User: The target is an HNH endonuclease from Corynebacterium: MPHDVASKVVGRAGTLCEALPPASHCTGTAEVLHHRHLRSQGGKDTPSNLVHICTRCHDWIHNNPKDAADLGLIITRGRPSEKTKILRRSRWVTLSDDGEITPAGASEKASVVDQIDWGETTKWQL

The starting design is an 81-residue minibinder: NRLAREIQAIVQAMIAKIDDQPENVRRAVERLAEAKTIKEKHKTGLELAEALKPYTSDDAKIIATHLKIFFRKLKELAAQQ

Backbone model:
Amino acid sequence: MPHDVASKVVGRAGTLCEALPPASHCTGTAEVLHHRHLRSQGGKDTPSNLVHICTRCHDWIHNNPKDAADLGLIITRGRPSEKTKILRRSRWVTLSDDGEITPAGASEKASVVDQIDWGETTKWQL
Amino acid sequence: NRLAREIQAIVQAMIAKIDDQPENVRRAVERLAEAKTIKEKHKTGLELAEALKPYTSDDAKIIATHLKIFFRKLKELAAQQ
């Protein structure tokens, strides 16, 4: 990994984990660089594709890929990482390749709730 | 049970976002947090989803995303029984 990319991501994180998925038991301390779009799948070493996170969050992400994708911690559909929002420290943001963080609260769609599959959710009975 | 603990953690993440929510959303999250059985969690989860529909604030969208994950985990838990 280019040293200047790693330095930007580490500096952006400021020693604190950039994730916080529920149930990860996050330790708070950034320890590893995680590729949102995996390098093996063509993911780039860019500040928008990397997050500095604790090892517990890293393990959770890899054990829960669908959930991680909903949080933008995994990119599986070929969207550019700069345009794919991520839940970073409990805020929706986009990350730029120059190391900036931009709020991304408003989606291009009307509401995230409109994307819940109500048919699937309402069909199962206990 | 890992799934039960994960579900509880997701509910706590929603609770962390309710302070600035409309009262109907706040109460729906609180009722979800009080639900004990899978059936109760499913019912109260659907009530929360309905309550969220008119809102587009950042925190409402975060709650909605957590609710999507909550339903996925709850379905997995129900399938174990």

How does it sit?

Advisor: The structures are modeled, so every binding effect here is a prediction rather than a measurement. Binder helix 4 supplies most of the interface: I62 lies against target L87 and W92, while K68, R72 and K73 form salt bridges with the target's acidic D67/D70 patch. Helix 1 covers target P22 and A23, and helix 3 reaches target W124 and L126.

User: What does the trial I10→H + K17→R + H42→Y + A64→G do?

Advisor: Predicted binding is greatly reduced. The original residues meet target P22, S90, W124/L126 and V112, respectively. The variant cannot be placed reliably, so no single substitution can be blamed.

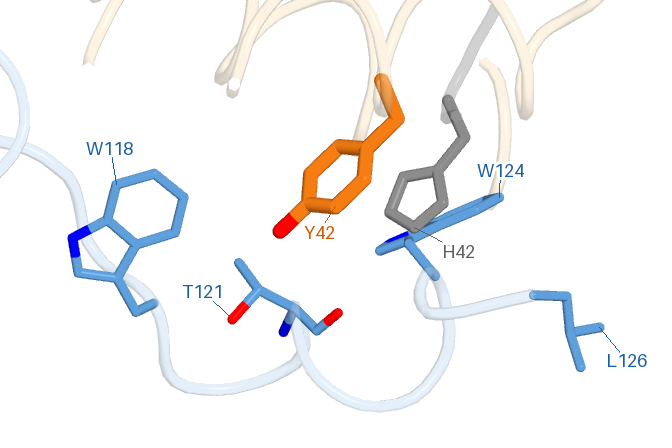
H42→Y near target W124 and L126, with the old side chain gray, the new one orange and target residues blue. Here and below, any dashes link polar atoms that lie close in one sampled model; the text goes by what most predictions agree on, which may be fewer bonds.

User: And K61→L?

Advisor: It is predicted to bind far more tightly and becomes the baseline. In helix 4, lysine touches only target V112, whereas leucine nestles among W92, A106, V112 and I116. This largely nonpolar pocket probably suits a branched hydrocarbon better than a charge, which is costly to bury. Binder D58 also gains a hydrogen bond to the target's A106 backbone.

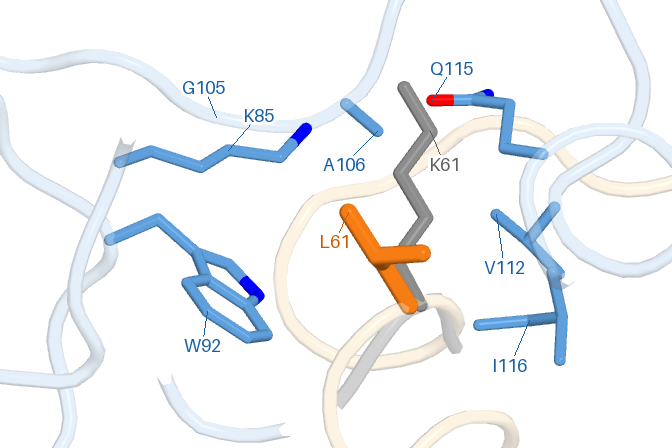
K61→L among target W92, A106, V112 and I116.

User: What about I69→N?

Advisor: This is predicted to be very harmful. The helix 4 isoleucine rests on target D67, D70 and L71, while asparagine merely grazes C26. Binder I62 also loses target W92, suggesting that nonpolar packing at position 69 helps seat the helix.

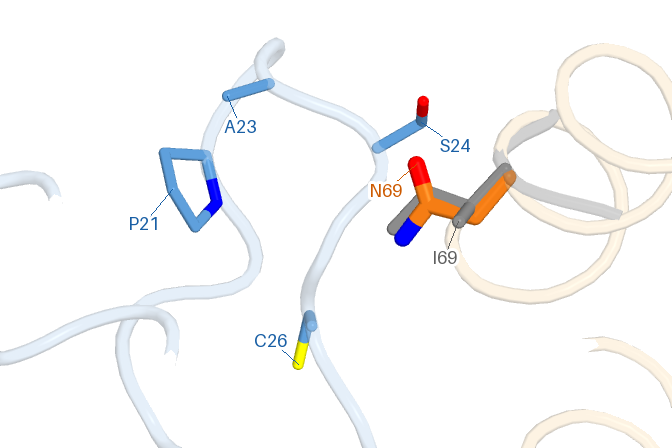
I69→N near target A23 and C26, with the old binder overlaid on the new pose.

User: How does K17→L + I62→Y + T65→D + F71→N fare?

Advisor: It is far inferior by the score, with no trustworthy placement. In the baseline, binder K17 hydrogen-bonds to target S90, I62 and T65 touch target W92, and F71 meets target W118. Aspartate beside target D70 might be repelled, and asparagine gives up an aromatic surface, but neither effect is isolated.

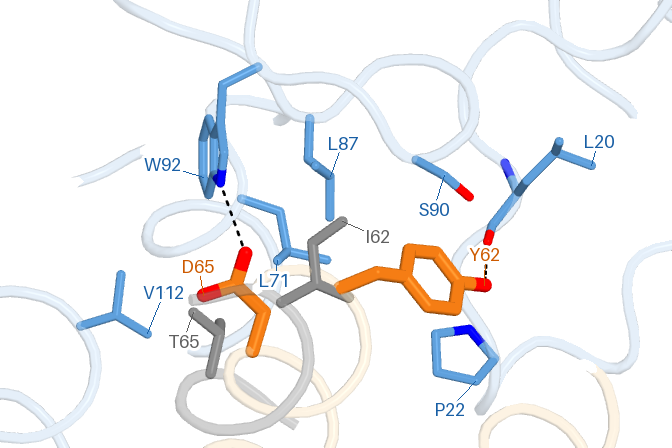
I62→Y + T65→D near target L71, L87 and W92.

User: And A9→E + H42→K + Y55→L + E76→K?

Advisor: Predicted binding is improved, and all four join the baseline. In helix 1, E9 keeps alanine's contact with target A23 and adds a hydrogen bond to H25. In helix 3, K42 still lies against target W124 and adds hydrogen bonds to the T122 and W124 backbone. Binder L55 retains a backbone bond with target V112, and position 76 has no stable contact either way. The new bonds plausibly outweigh some packing lost from helix 4, though the credit belongs to the set.

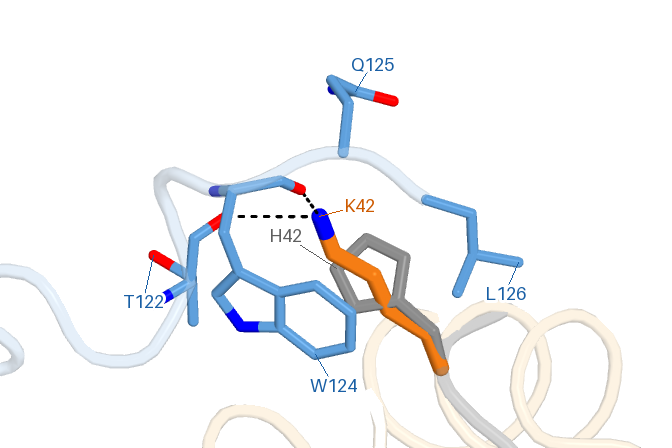
H42→K beside target T122, W124 and L126.

User: What does E6→A do?

Advisor: It is predicted to be harmless but offers no gain, so E6 stays. Glutamate in helix 1 leans on target A23, which alanine hardly reaches, suggesting that this contact contributes little.

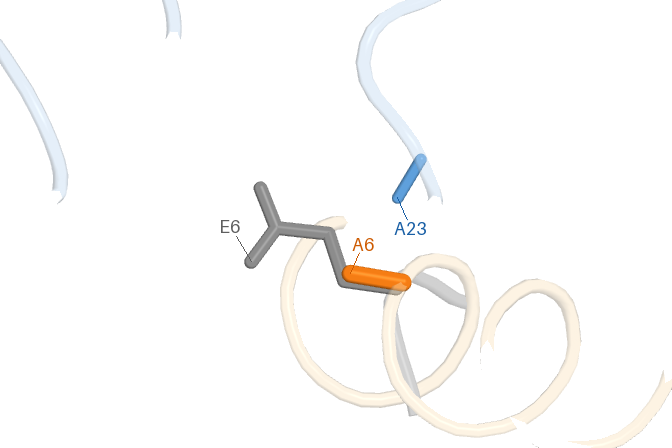
E6→A beside target A23.

User: What of I10→Y + K42→M + L55→E + A78→F?

Advisor: The variant is predicted to bind far more weakly, and its position is uncertain. Methionine cannot reproduce binder K42's side-chain hydrogen bonds, and the larger rings might crowd target P22 and W124, where I10 and A78 sit. These remain possibilities.

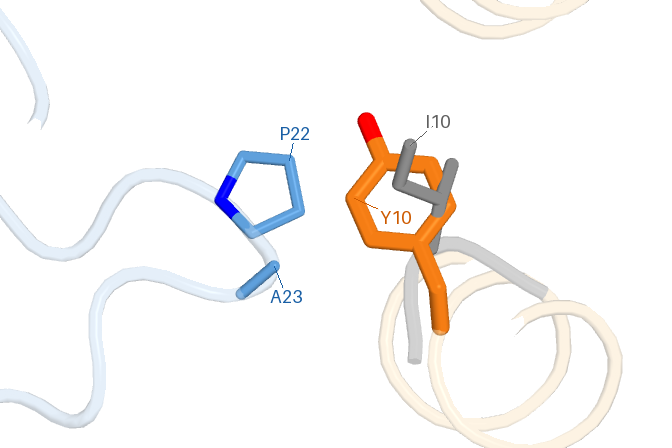
I10→Y near target P22 and A23, overlaid on the earlier pose.

User: And E6→Q + K42→Y + L55→E + T65→V?

Advisor: Predicted binding is sharply reduced, again without a dependable pose. Binder K42 loses the amine that bonds to the target backbone, and T65 loses its hydroxyl near target D70 and W92. This trial and the previous one both replace K42 and include L55→E, but neither separates the causes.

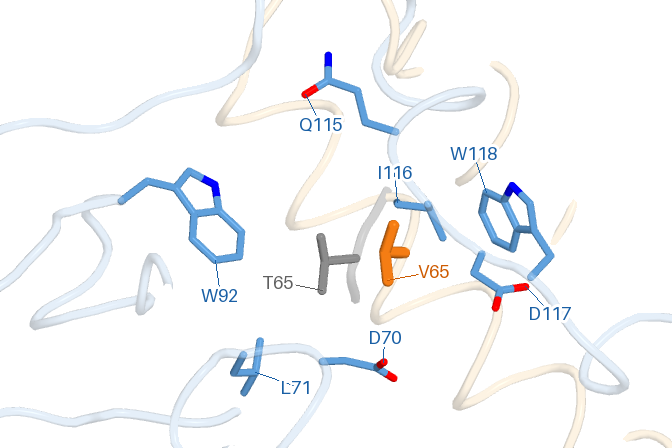
T65→V near target D70 and W92, overlaid on the earlier pose.

User: How about R72→W?

Advisor: It is predicted to be strongly harmful. The helix 4 arginine forms salt bridges with target D67 and D70 and lies along K66 and T121. Tryptophan finds no lasting partner, the binder shifts, and its E9 loses the bond to target H25. The acidic patch appears to need a positive charge that aromatic bulk cannot replace.

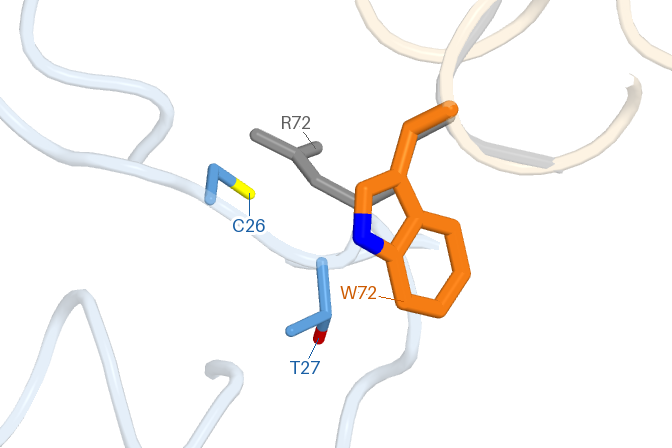
R72→W with target C26 and T27, the old binder overlaid on the new pose.

User: What happens with L67→R?

Advisor: It is predicted to bind more weakly. Arginine preserves this helix 4 position's contact with target W118 and adds a hydrogen bond to Q125. However, binder I38 and K39 lose target L126, and K42 loses its bond to target T122. A new hydrogen bond may not repay the disturbance around it.

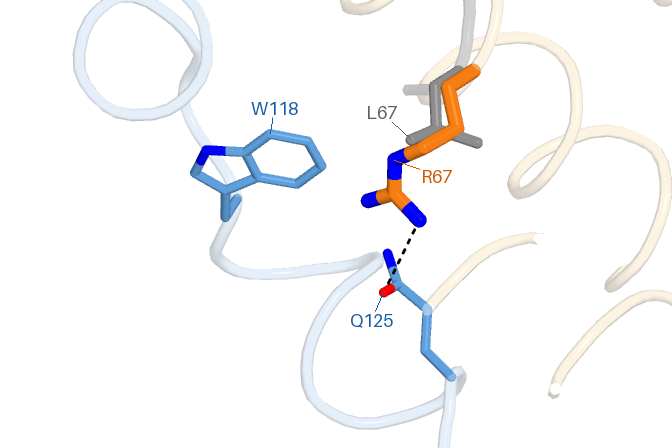
L67→R beside target W118 and Q125.

User: And I10→A?

Advisor: Predicted binding is much reduced. Isoleucine in helix 1 covers target P22, while alanine makes no consistent contact. Farther away, binder I38 loses target W124 and L126. Despite new contacts between binder E9 and target S24, nonpolar bulk against the proline ring seems important for holding the binder in place.

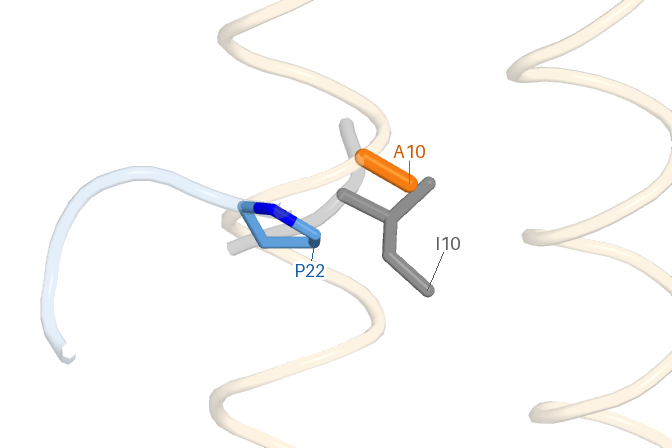
I10→A beside target P22.

User: What about L3→A + I18→L + K53→A + D59→A?

Advisor: It is inferior by the score. Binder position 53, in helix 3, keeps its backbone bond to target S111 but loses its packing against V113. The other positions have no regular target contact before or after, and binder K42 loses its bond to target T122. These losses may matter, as may changes within the binder's own fold.

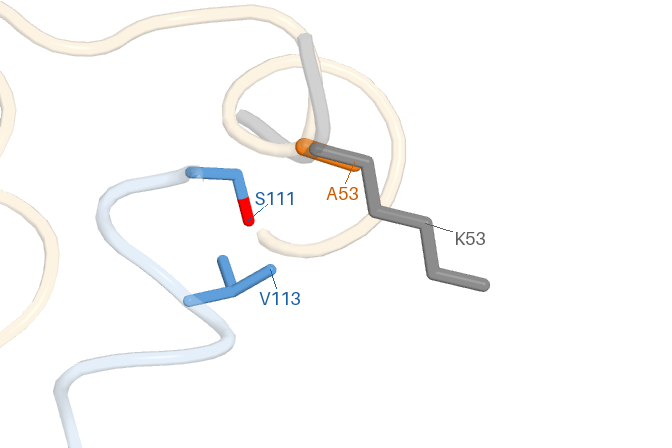
K53→A beside target S111 and V113.

User: How does T56→R fare?

Advisor: Predicted binding is essentially unchanged, so T56 stays. This loop threonine touches target E108; arginine also bonds to that residue's backbone and reaches A110. The cost of ordering a long, flexible side chain may cancel the extra contacts.

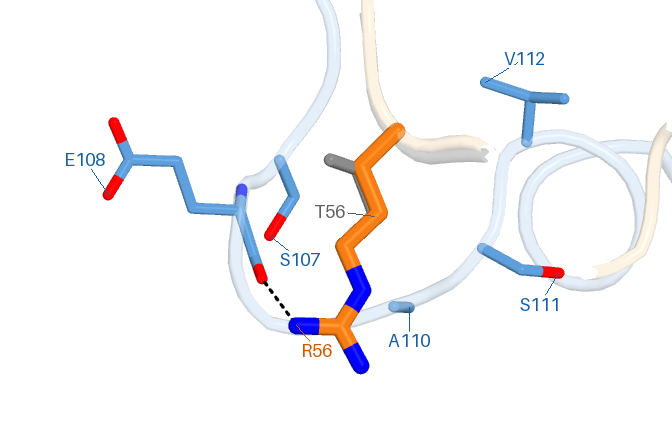
T56→R near target E108 and A110.

User: And E6→I + E9→T + T56→Q + K68→E?

Advisor: The combination is far inferior by the score and yields no reliable complex. Binder K68 normally pairs with target D70, bonds to the D117 backbone and lies along I116, W118 and T121. Reversing its charge probably introduces repulsion, but the binder residues facing target A23, H25 and E108 change too.

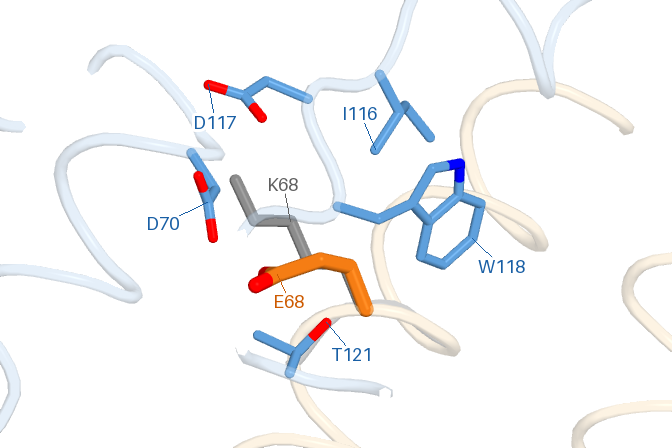
K68→E near target D70, D117 and W118, overlaid on the earlier pose.

User: What does I10→K + L55→F + L67→V + K68→V do?

Advisor: It is predicted to bind much more weakly, with no clear docking position. It puts a charge where the binder meets target P22, shortens the side chains against W118 and removes a partner of target D70. Any of these could contribute.

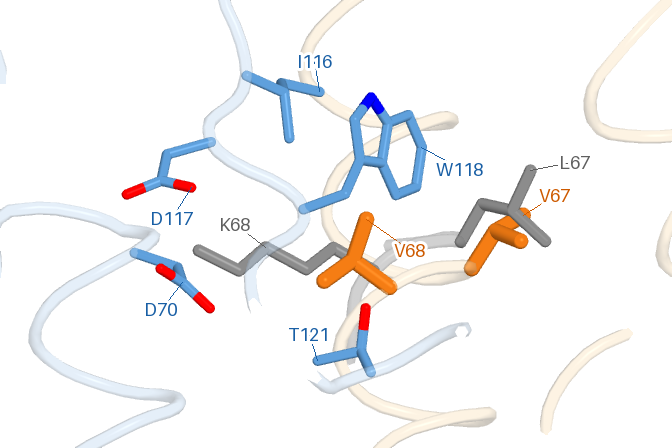
K68→V + L67→V near target D70 and W118, overlaid on the earlier pose.

User: And A16→L + D20→E + E23→D + L55→M?

Advisor: Predicted binding is about the same, and the baseline stands. Binder positions 16, 20 and 23 do not engage the target steadily in either version. Methionine at loop position 55 keeps the backbone bond to target V112, as tyrosine and leucine do.

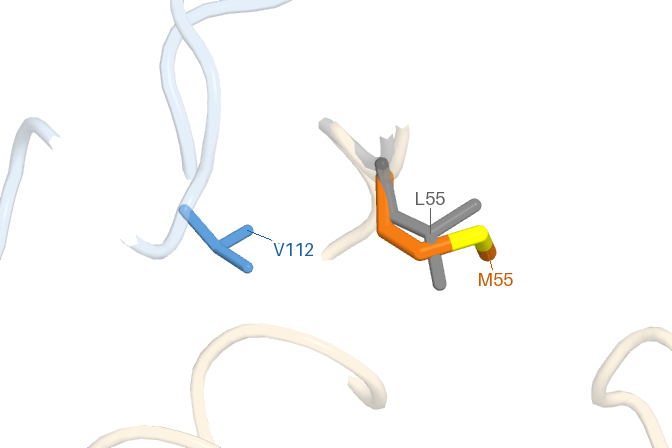
L55→M beside target V112.

User: Which design comes out best, and what does this target want?

Advisor: The best carries A9→E + H42→K + Y55→L + K61→L + E76→K and is predicted to bind far more tightly than the start, with a confidently modeled interface: NRLAREIQEIVQAMIAKIDDQPENVRRAVERLAEAKTIKEKKKTGLELAEALKPLTSDDALIIATHLKIFFRKLKKLAAQQ

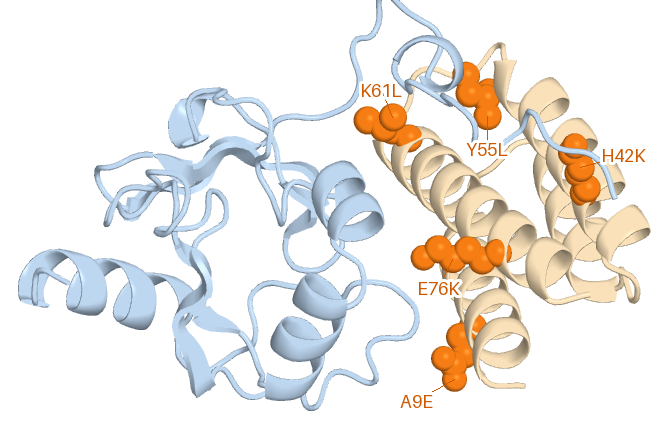
The final complex, with the target pale blue, the binder pale orange and side chains that differ from the start as orange spheres.

The predictions favor a binder whose helix 4 combines nonpolar packing with positive charge. Single substitutions support leucine at 61 in the target's W92/V112/I116 pocket, isoleucine at 69 against target L71, leucine at 67 against target W118, and arginine at 72 facing target D67 and D70. In helix 1, they support isoleucine at 10 over target P22. Binder K68, K42 and E9 appear useful for their salt bridge or hydrogen bonds, though that evidence comes from grouped substitutions.

The predictions disfavor shrinking binder I10, making positions 61, 67 or 69 charged or polar, and removing positive charge opposite the acidic patch. Binder positions 6 and 56 look more tolerant, and extra contacts alone do not guarantee tighter predicted binding.